Side-chain changes in a nanobody modelled against a penicillin-binding C-terminal domain-containing protein

The nanobody covers a patch of strands and loops where exposed arginines lie alongside serines, acidic residues and a glycine-rich turn. This surface belongs to a penicillin-binding C-terminal domain-containing protein from an Elusimicrobiota bacterium, and the sequence used may be one domain of it.

Target sequence: MLKTETKLMPATPRTETSVTIDYPRPNEKVNPGHYAIRITATEGTSSVLVSIDGGEFLHCRQDAGYWWFDWQASTGRHSVVAKTGDGLTETRARRFEVLNGNHN

Starting nanobody: QVQLQESGGGLVQPGGSLRLSCAASGFILSLSTVRWYRQAPGEEREFVAFIDLETGITNYADSVKGRFTISRDNGKNTLYLQMNSLKPEDTAVYFCVAVDLDGRKSWGQGTQVTVSS

Here is the predicted structure of the unmutated complex.
Amino acid sequence: MLKTETKLMPATPRTETSVTIDYPRPNEKVNPGHYAIRITATEGTSSVLVSIDGGEFLHCRQDAGYWWFDWQASTGRHSVVAKTGDGLTETRARRFEVLNGNHN
Amino acid sequence: QVQLQESGGGLVQPGGSLRLSCAASGFILSLSTVRWYRQAPGEEREFVAFIDLETGITNYADSVKGRFTISRDNGKNTLYLQMNSLKPEDTAVYFCVAVDLDGRKSWGQGTQVTVSS
């Protein structure tokens, strides 16, 4: 008997995304220059990629239980999307602003 | 869930133009981002264009910059890819891909574009 797609297998709903953008926070204001984007992914995720302003998806590094992307933030409004390497989950856009000038 | 259907593909001579449409079931405002991809026979899928539907930020692959424009029709559930100055290298099946406000990803079925004299 071939296994059919039955609703009896999942005991816990799998409605949560396996990838979430932690930082920047929604509408966070960021200084220009180096910024480390932080992403949480479900345990067992083998790779995470990020796309900034619709650019190519680039691999994040894994460290300290998180996924990180080191980015040189330019002034202006930005859109960040993250996904798992298997392509099964992708975040909605995280939007934030990099402010012109000093952060003092 | 959002369903996507591409249309507007066809056969065109080099230097010609086509406008692809990506129709979404439901309002376009339920979408967060849209990308166009293309895939030629025997090749891997290639990024073409991106739009963030709230900010209007767009981006394009280098191979199509200045020739292709992604847009949307305000008040309609349709996104467009205007393709000008078409080249034989643009021959591919073109797909739209959307992520909705819940983070769910949807692919269209694809539309064939063939650029040949």

All structures and binding outcomes are computed predictions, unconfirmed by measurement. Numbering is sequential along each chain and follows no antibody scheme. Target residues are labelled as such, and all others are the binder's. Each mutant is made from the working design, the best so far, which is initially the starting nanobody.

The first mutant has valine in place of Arg35 in CDR1 and methionine in place of Glu54 in CDR2. Arg35 hydrogen-bonds to target Ser51 and the target Gly54 backbone and rests against target Phe57, while Glu54 forms salt bridges with target Arg77 and Arg95. Against the working design, the pair is predicted to lose heavily on binding. No reliable binding position emerges, perhaps because nonpolar side chains cannot replace those polar links.

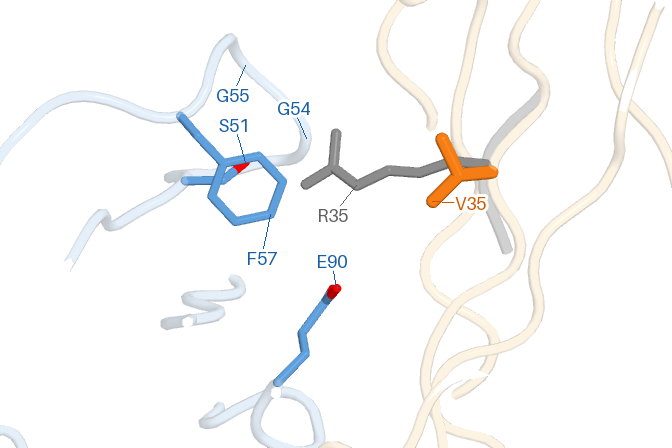
Valine in place of Arg35, overlaid on the earlier pose near target Ser51 and Phe57, with the old side chain gray, the new one orange and target residues blue. Throughout, dashed lines are the polar contacts of just the one model drawn; the text follows the consensus of the predictions, so the two can differ.

Next come glycine in place of Leu31, a CDR1 residue without steady contact, and phenylalanine in place of the salt-bridging Glu54. These changes are predicted to make a tighter binder, and the mutant becomes the working design. The Gly31 backbone hydrogen-bonds to target Arg95 and Phe54 lies against that same arginine, while Ser32 gives up contacts with target Arg92, Ala93 and Arg95. The new arrangement around target Arg95 may outweigh the lost links, though neither change can be credited alone.

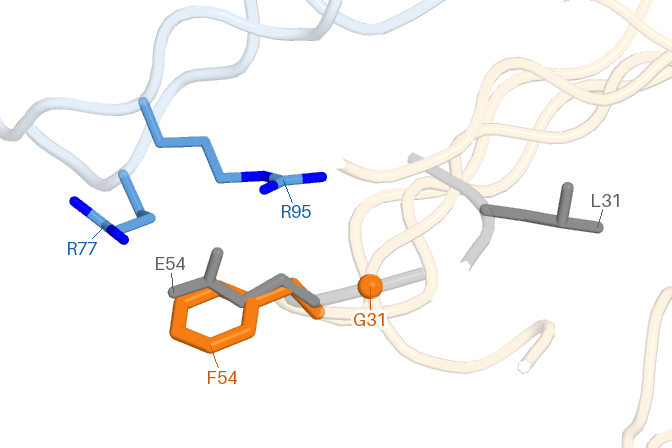
Phenylalanine in place of Glu54 and glycine in place of Leu31, with target Arg77 and Arg95.

Alanine in place of Gly103 alters a CDR3 residue that only grazes target Glu90 and Arg92. The predicted affinity improves on that of the working design, and the change is kept. Ala103 brushes the same residues and target Thr91, too lightly to explain the gain. A less flexible loop is one possible cause.

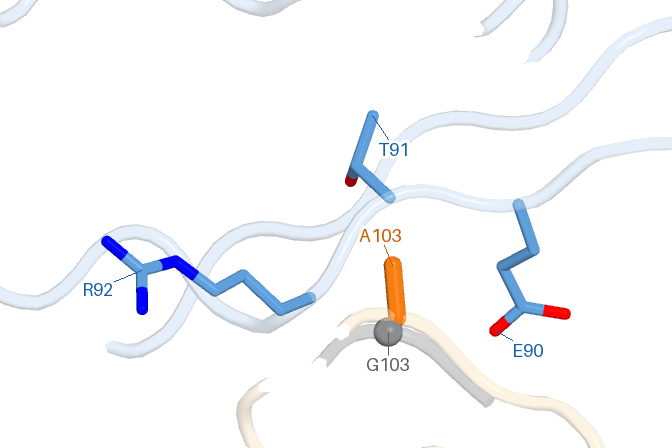
Alanine in place of Gly103, beside target Glu90, Thr91 and Arg92.

Histidine in place of Arg35 exchanges the side chain that bonds to target Ser51 and leans on target Phe57. Against the working design, this single change is expected to lose by a wide margin. The complex cannot be modelled with confidence. Histidine is shorter and mostly uncharged, so the site probably depends on arginine's reach or charge.

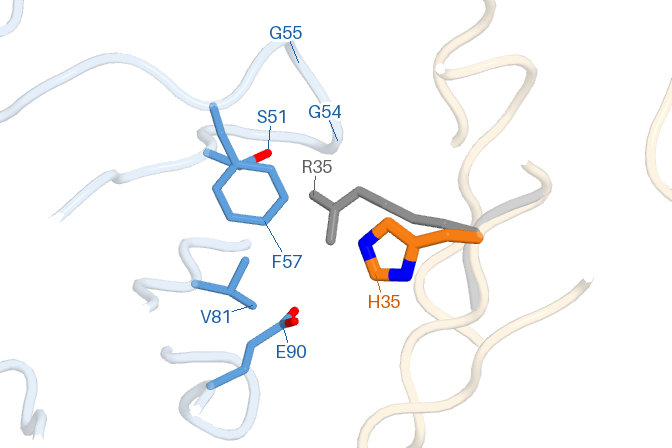
Histidine in place of Arg35, overlaid on the earlier pose near target Ser51 and Phe57.

Another mutant combines methionine in place of Phe50, tyrosine in place of Phe54 and glutamate in place of Leu101. Phe50 in CDR2 covers target Asp53 and Gly54, Phe54 meets target Arg95, and the Leu101 backbone in CDR3 bonds to target Arg92. The set is predicted to make a far looser binder. No dependable complex results, and losing the flat Phe50 ring is a plausible but unisolated cause.

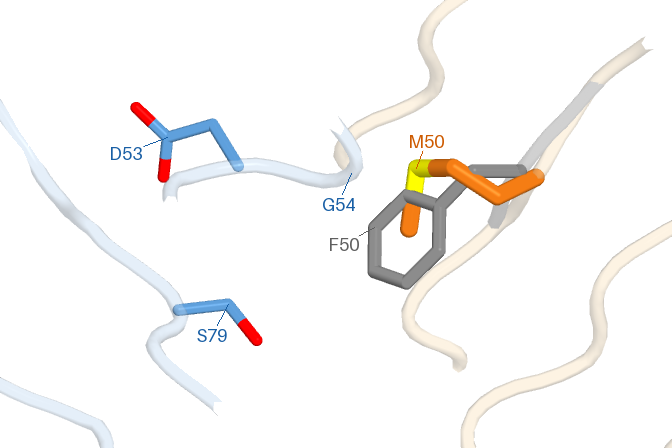
Methionine in place of Phe50, overlaid on the earlier pose near target Asp53, Gly54 and Ser79.

Leucine in place of Gly31 and glutamate in place of Phe54 revert two residues that touch target Arg95, and are joined by valine in place of the lightly contacting Ala103. The computed affinity declines from that of the working design. Val103 contacts target Thr91 and bonds backbone to backbone with target Glu90, Glu54 bridges to target Arg95, and Ser32 regains contacts. However, position 31 loses its backbone bond to target Arg95, as does Leu101 to target Arg92, and these may matter more than the additions.

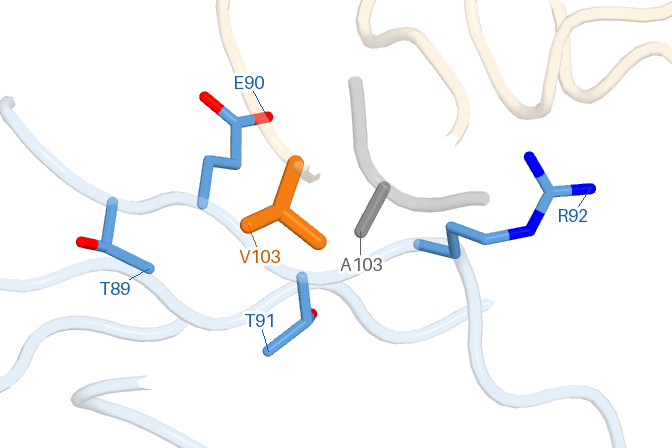
Valine in place of Ala103, with target Glu90, Thr91 and Arg92.

Glycine in place of Phe50 removes the ring lying over target Asp53 and Gly54. Against the working design, it is predicted to lose badly on binding. Gly50 scarcely reaches target Gly54 and the binder shifts, breaking the links from Gly31 and Asp52 to target Arg95 and the packing of Asp52 against target Ser79. The ring therefore seems to position the binder for contacts well beyond its own.

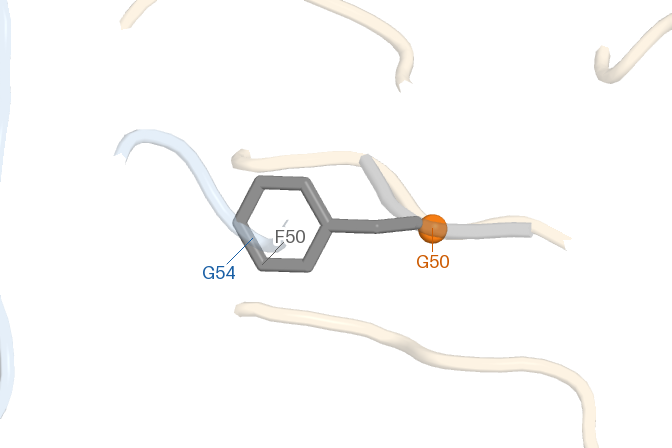
Glycine in place of Phe50 near target Gly54, with the old binder overlaid on the new pose.

The next mutant has threonine in place of Ile28, valine in place of Leu53 and aspartate in place of Leu101. Of the old residues, only Leu101 has a steady contact, its backbone bond to target Arg92. Together the changes are predicted to make a tighter binder, and all three enter the working design. Asp101 keeps the backbone bond and adds a salt bridge to target Arg95, while Thr28 and Val53 make no lasting contact. The charge pair is the most visible explanation, although indirect effects of the others remain possible.

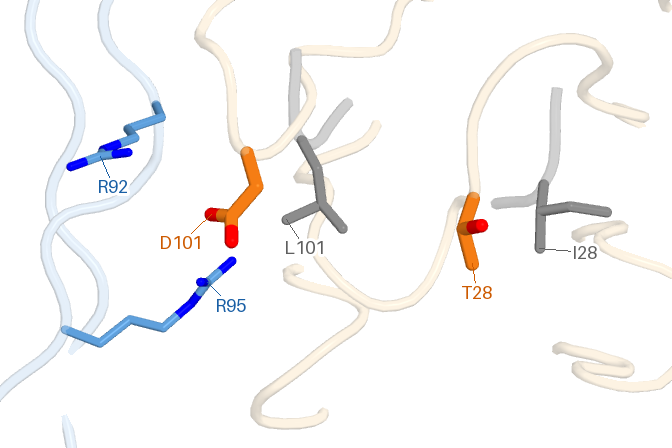
Aspartate in place of Leu101 and threonine in place of Ile28, with target Arg92 and Arg95.

Tryptophan in place of Arg35, the partner of target Ser51 and Phe57, is paired with histidine in place of Val99, which sits against target Glu90. The modelled affinity falls far below that of the working design. The binder finds no convincing placement. A bulky ring probably cannot reproduce arginine's polar tip, though His99 may also contribute.

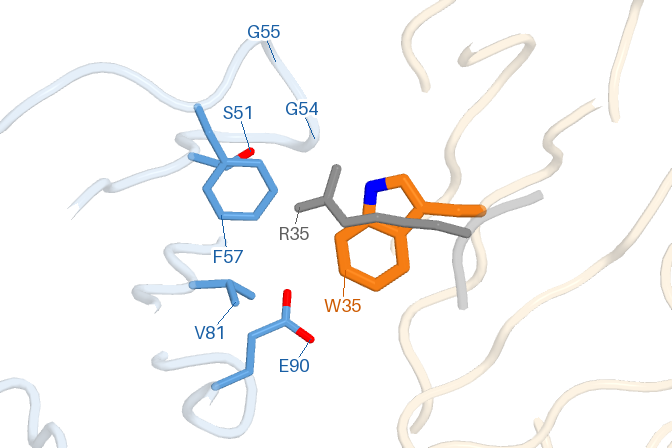
Tryptophan in place of Arg35, with target Ser51, Phe57 and Glu90.

Alanine in place of Asp52 comes with glycine in place of Asp100 and arginine in place of Lys105. Asp52 bonds to target Ser79 and bridges to target Arg95, Asp100 skims target Arg92, and Lys105 pairs with target Glu90. Against the working design, the trio is expected to lose heavily. Its contacts are too uncertain to read. Arg105 preserves a charge whereas Ala52 deletes an engaged carboxylate, making the latter the stronger suspect.

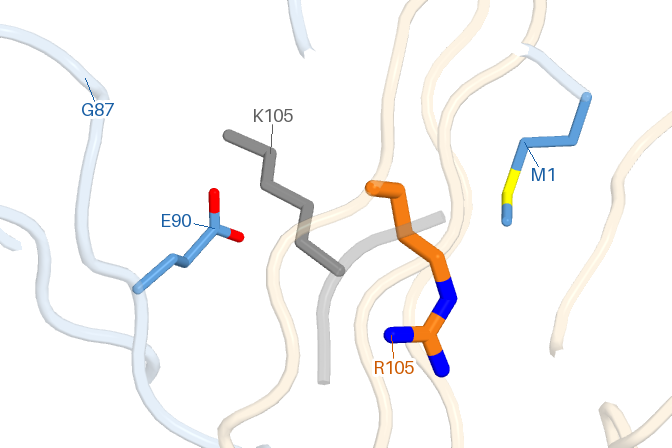
Arginine in place of Lys105, with target Gly87 and Glu90.

Leucine in place of Gly31 and glutamate in place of Phe54 return, now with glutamate in place of Asp101. All three old residues contact target Arg95. The combination is predicted to make the binder neither tighter nor looser, and the working design stands. Leu31 keeps the backbone bond this time, and Glu101 still bonds to target Arg92. The salt bridge to target Arg95 passes from position 101 to Glu54, which may be an even trade.

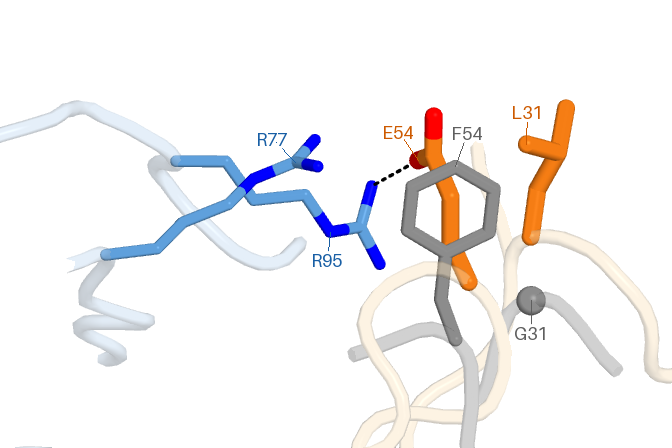
Glutamate in place of Phe54 and leucine in place of Gly31, with target Arg77 and Arg95.

A CDR2 mutant carries threonine in place of Phe50, glutamate in place of Phe54 and glutamine in place of Asn59. Phe50 and Asn59 both meet target Asp53 and Gly54, with Asn59 bonding to the backbone there, and Phe54 touches target Arg95. The predicted affinity drops steeply from that of the working design. No trustworthy pose is found, plausibly because the hold on the target's turn is disturbed from both positions.

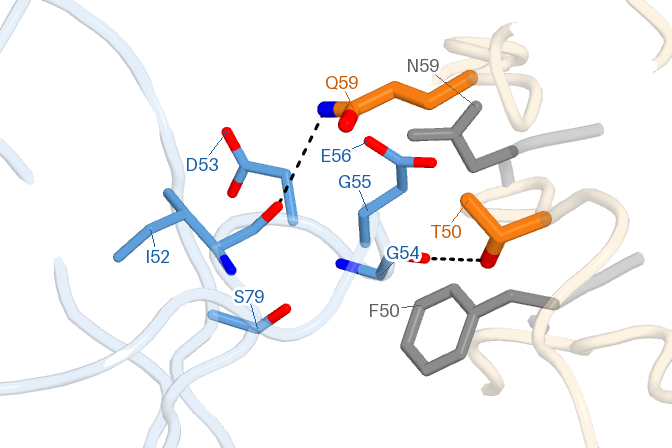
Glutamine in place of Asn59 and threonine in place of Phe50, with target Asp53, Gly54 and Gly55.

Isoleucine in place of Phe50 and glycine in place of Phe54 replace the rings on the target's turn and on target Arg95, respectively. Against the working design, the pair is computed to lose by a large margin. The binding position is unresolved. A branched side chain may fit the turn less well than a flat ring, although Gly54 in the binder could share the blame.

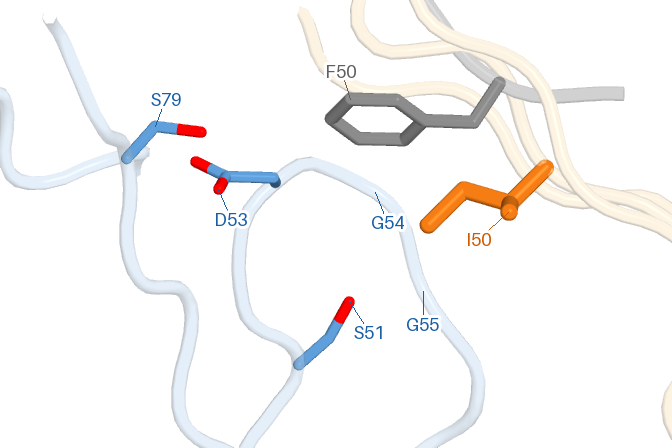
Isoleucine in place of Phe50, with target Asp53, Gly54 and Ser79.

Valine in place of Arg35 now accompanies glutamine in place of both Phe54 and Asp101. Arg35 engages target Ser51 and Phe57, and the other two engage target Arg95. These changes are predicted to make a much looser binder. No credible complex forms in the model, consistent with a need for arginine at position 35, though the lost negative charge may add to the cost.

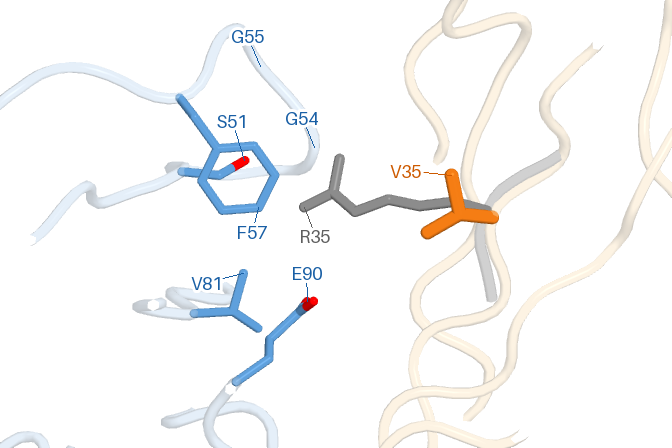
Valine in place of Arg35, overlaid on the earlier pose near target Ser51, Phe57 and Val81.

Tyrosine in place of Phe50, over target Asp53 and Gly54, is combined with threonine in place of Asp100, at the edge of target Arg92. The expected affinity declines sharply from that of the working design. Tyr50 retains the packing and hydrogen-bonds to target Ser79, while Thr100 stays marginal. Thr55 trades packing for a backbone bond with target Arg77, and Asp101 loses its bridge to target Arg95. Either the added hydroxyl or an altered CDR3 could be responsible, and the contacts do not fully explain so large a loss.

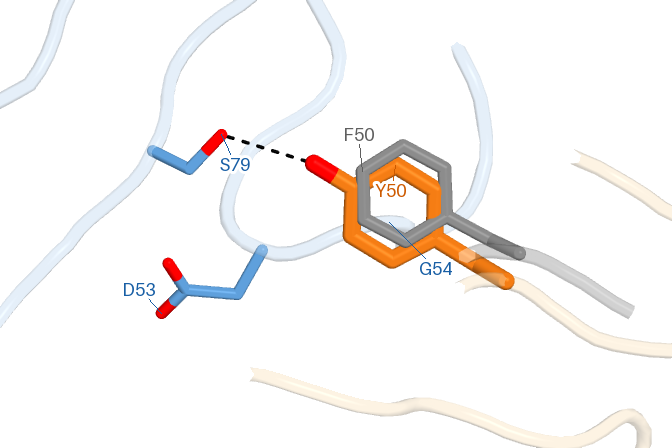
Tyrosine in place of Phe50, with target Asp53, Gly54 and Ser79.

Methionine in place of Thr33 and glutamate in place of Asp52 lengthen two side chains. Thr33 lightly touches target Ser79, Val81, Ala93 and Arg95, and Asp52 links target Ser79 and Arg95. Against the working design, the mutant is predicted to lose severely. It cannot be placed reliably, suggesting that this region lacks room for one or both longer residues, even with the charge preserved.

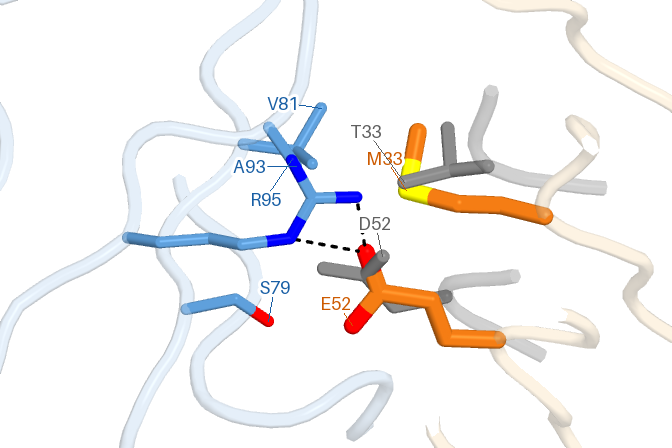
Glutamate in place of Asp52 and methionine in place of Thr33, with target Ser79, Val81, Ala93 and Arg95.

Aspartate in place of Thr55, which nestles against target Arg77 and Arg95, comes with leucine in place of Asp101, a salt-bridge partner of target Arg95. The pair is expected to make a far looser binder. Its pose is uncertain. Earlier designs docked with Leu101, which casts suspicion on Asp55 and suggests that nearby arginines do not guarantee a good site for an acid.

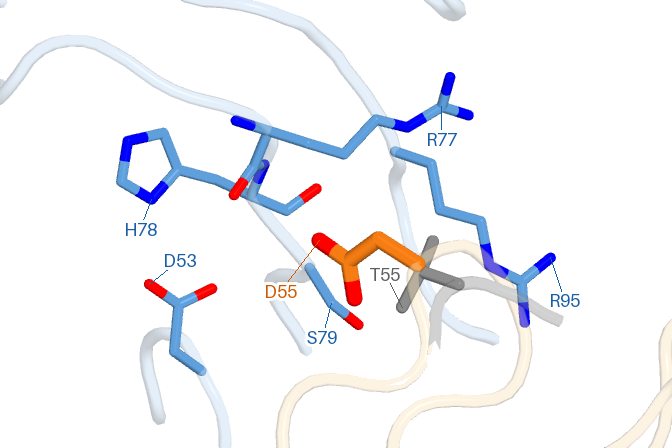
Aspartate in place of Thr55, overlaid on the earlier pose near target Arg77 and Arg95.

Proline in place of Asp52 and glycine in place of Asn59 replace residues that hydrogen-bond to target Ser79 and the target Asp53 backbone, respectively. The computed affinity shows a large decline from the working design. No clear binding mode remains. Neither new residue has a polar side chain, and both could reshape CDR2.

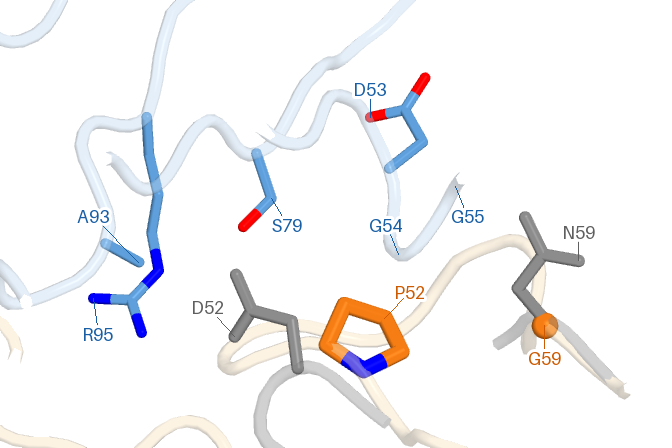
Proline in place of Asp52 and glycine in place of Asn59, overlaid on the earlier pose near target Asp53, Ser79 and Arg95.

Glutamate in place of Phe54, which lies on target Arg95, is paired with glutamate in place of Arg104, which has no steady contact. Against the working design, the mutant is predicted to roughly tie on binding, and it is not carried forward. Glu54 keeps the packing and bridges to target Arg95, Asp101 gains a bridge to target Arg92, and Glu104 remains unengaged. The added charge pairs may only repay the cost of shedding water.

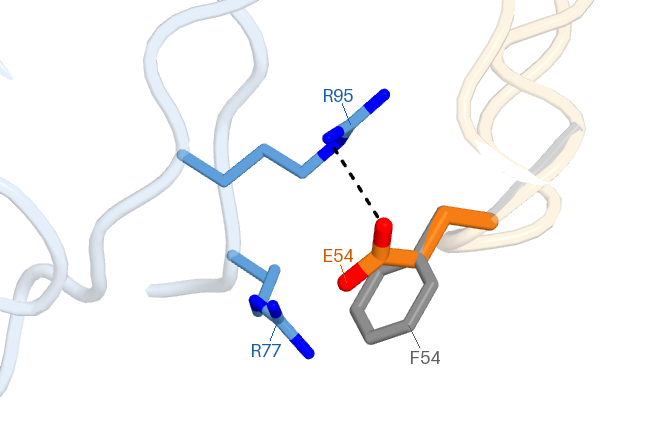
Glutamate in place of Phe54, with target Arg77 and Arg95.

The best design overall is the eighth mutant, which differs from the start by carrying Thr28, Gly31, Val53, Phe54, Asp101 and Ala103. It is predicted to bind far better than the starting nanobody, and its interface is modelled with confidence.

Final nanobody: QVQLQESGGGLVQPGGSLRLSCAASGFTLSGSTVRWYRQAPGEEREFVAFIDVFTGITNYADSVKGRFTISRDNGKNTLYLQMNSLKPEDTAVYFCVAVDDDARKSWGQGTQVTVSS

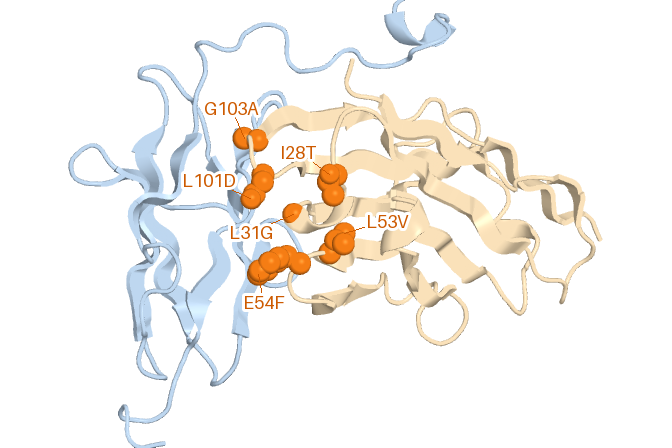
The whole final complex, with the target pale blue, the binder pale orange and side chains that differ from the start as orange spheres.

The predictions favor a binder that keeps arginine at position 35, reaching target Ser51 and Phe57, and phenylalanine at position 50, covering target Asp53 and Gly54. Single changes show the importance of both, and every mutant that alters either fares far worse. Short polar side chains also appear preferred at Asp52, for target Ser79 and Arg95, and at Asn59, for the backbone of the turn, although that evidence comes from combined changes.

The favored designs also surround target Arg95 with a backbone bond from position 31, packing from Thr55 and position 54, and negative charge from Asp52 plus Asp101 or Glu54. Position 54 can take phenylalanine or glutamate when position 101 is acidic, and alanine is preferred to glycine at 103. Val99 and Lys105 against target Glu90, and framework Trp107 against target Met9, add to the interface, though none is tested alone. The predictions argue against replacing Arg35 or Phe50 even with similar residues, lengthening positions 33 and 52 together, or assuming that an extra hydrogen bond or salt bridge brings a gain.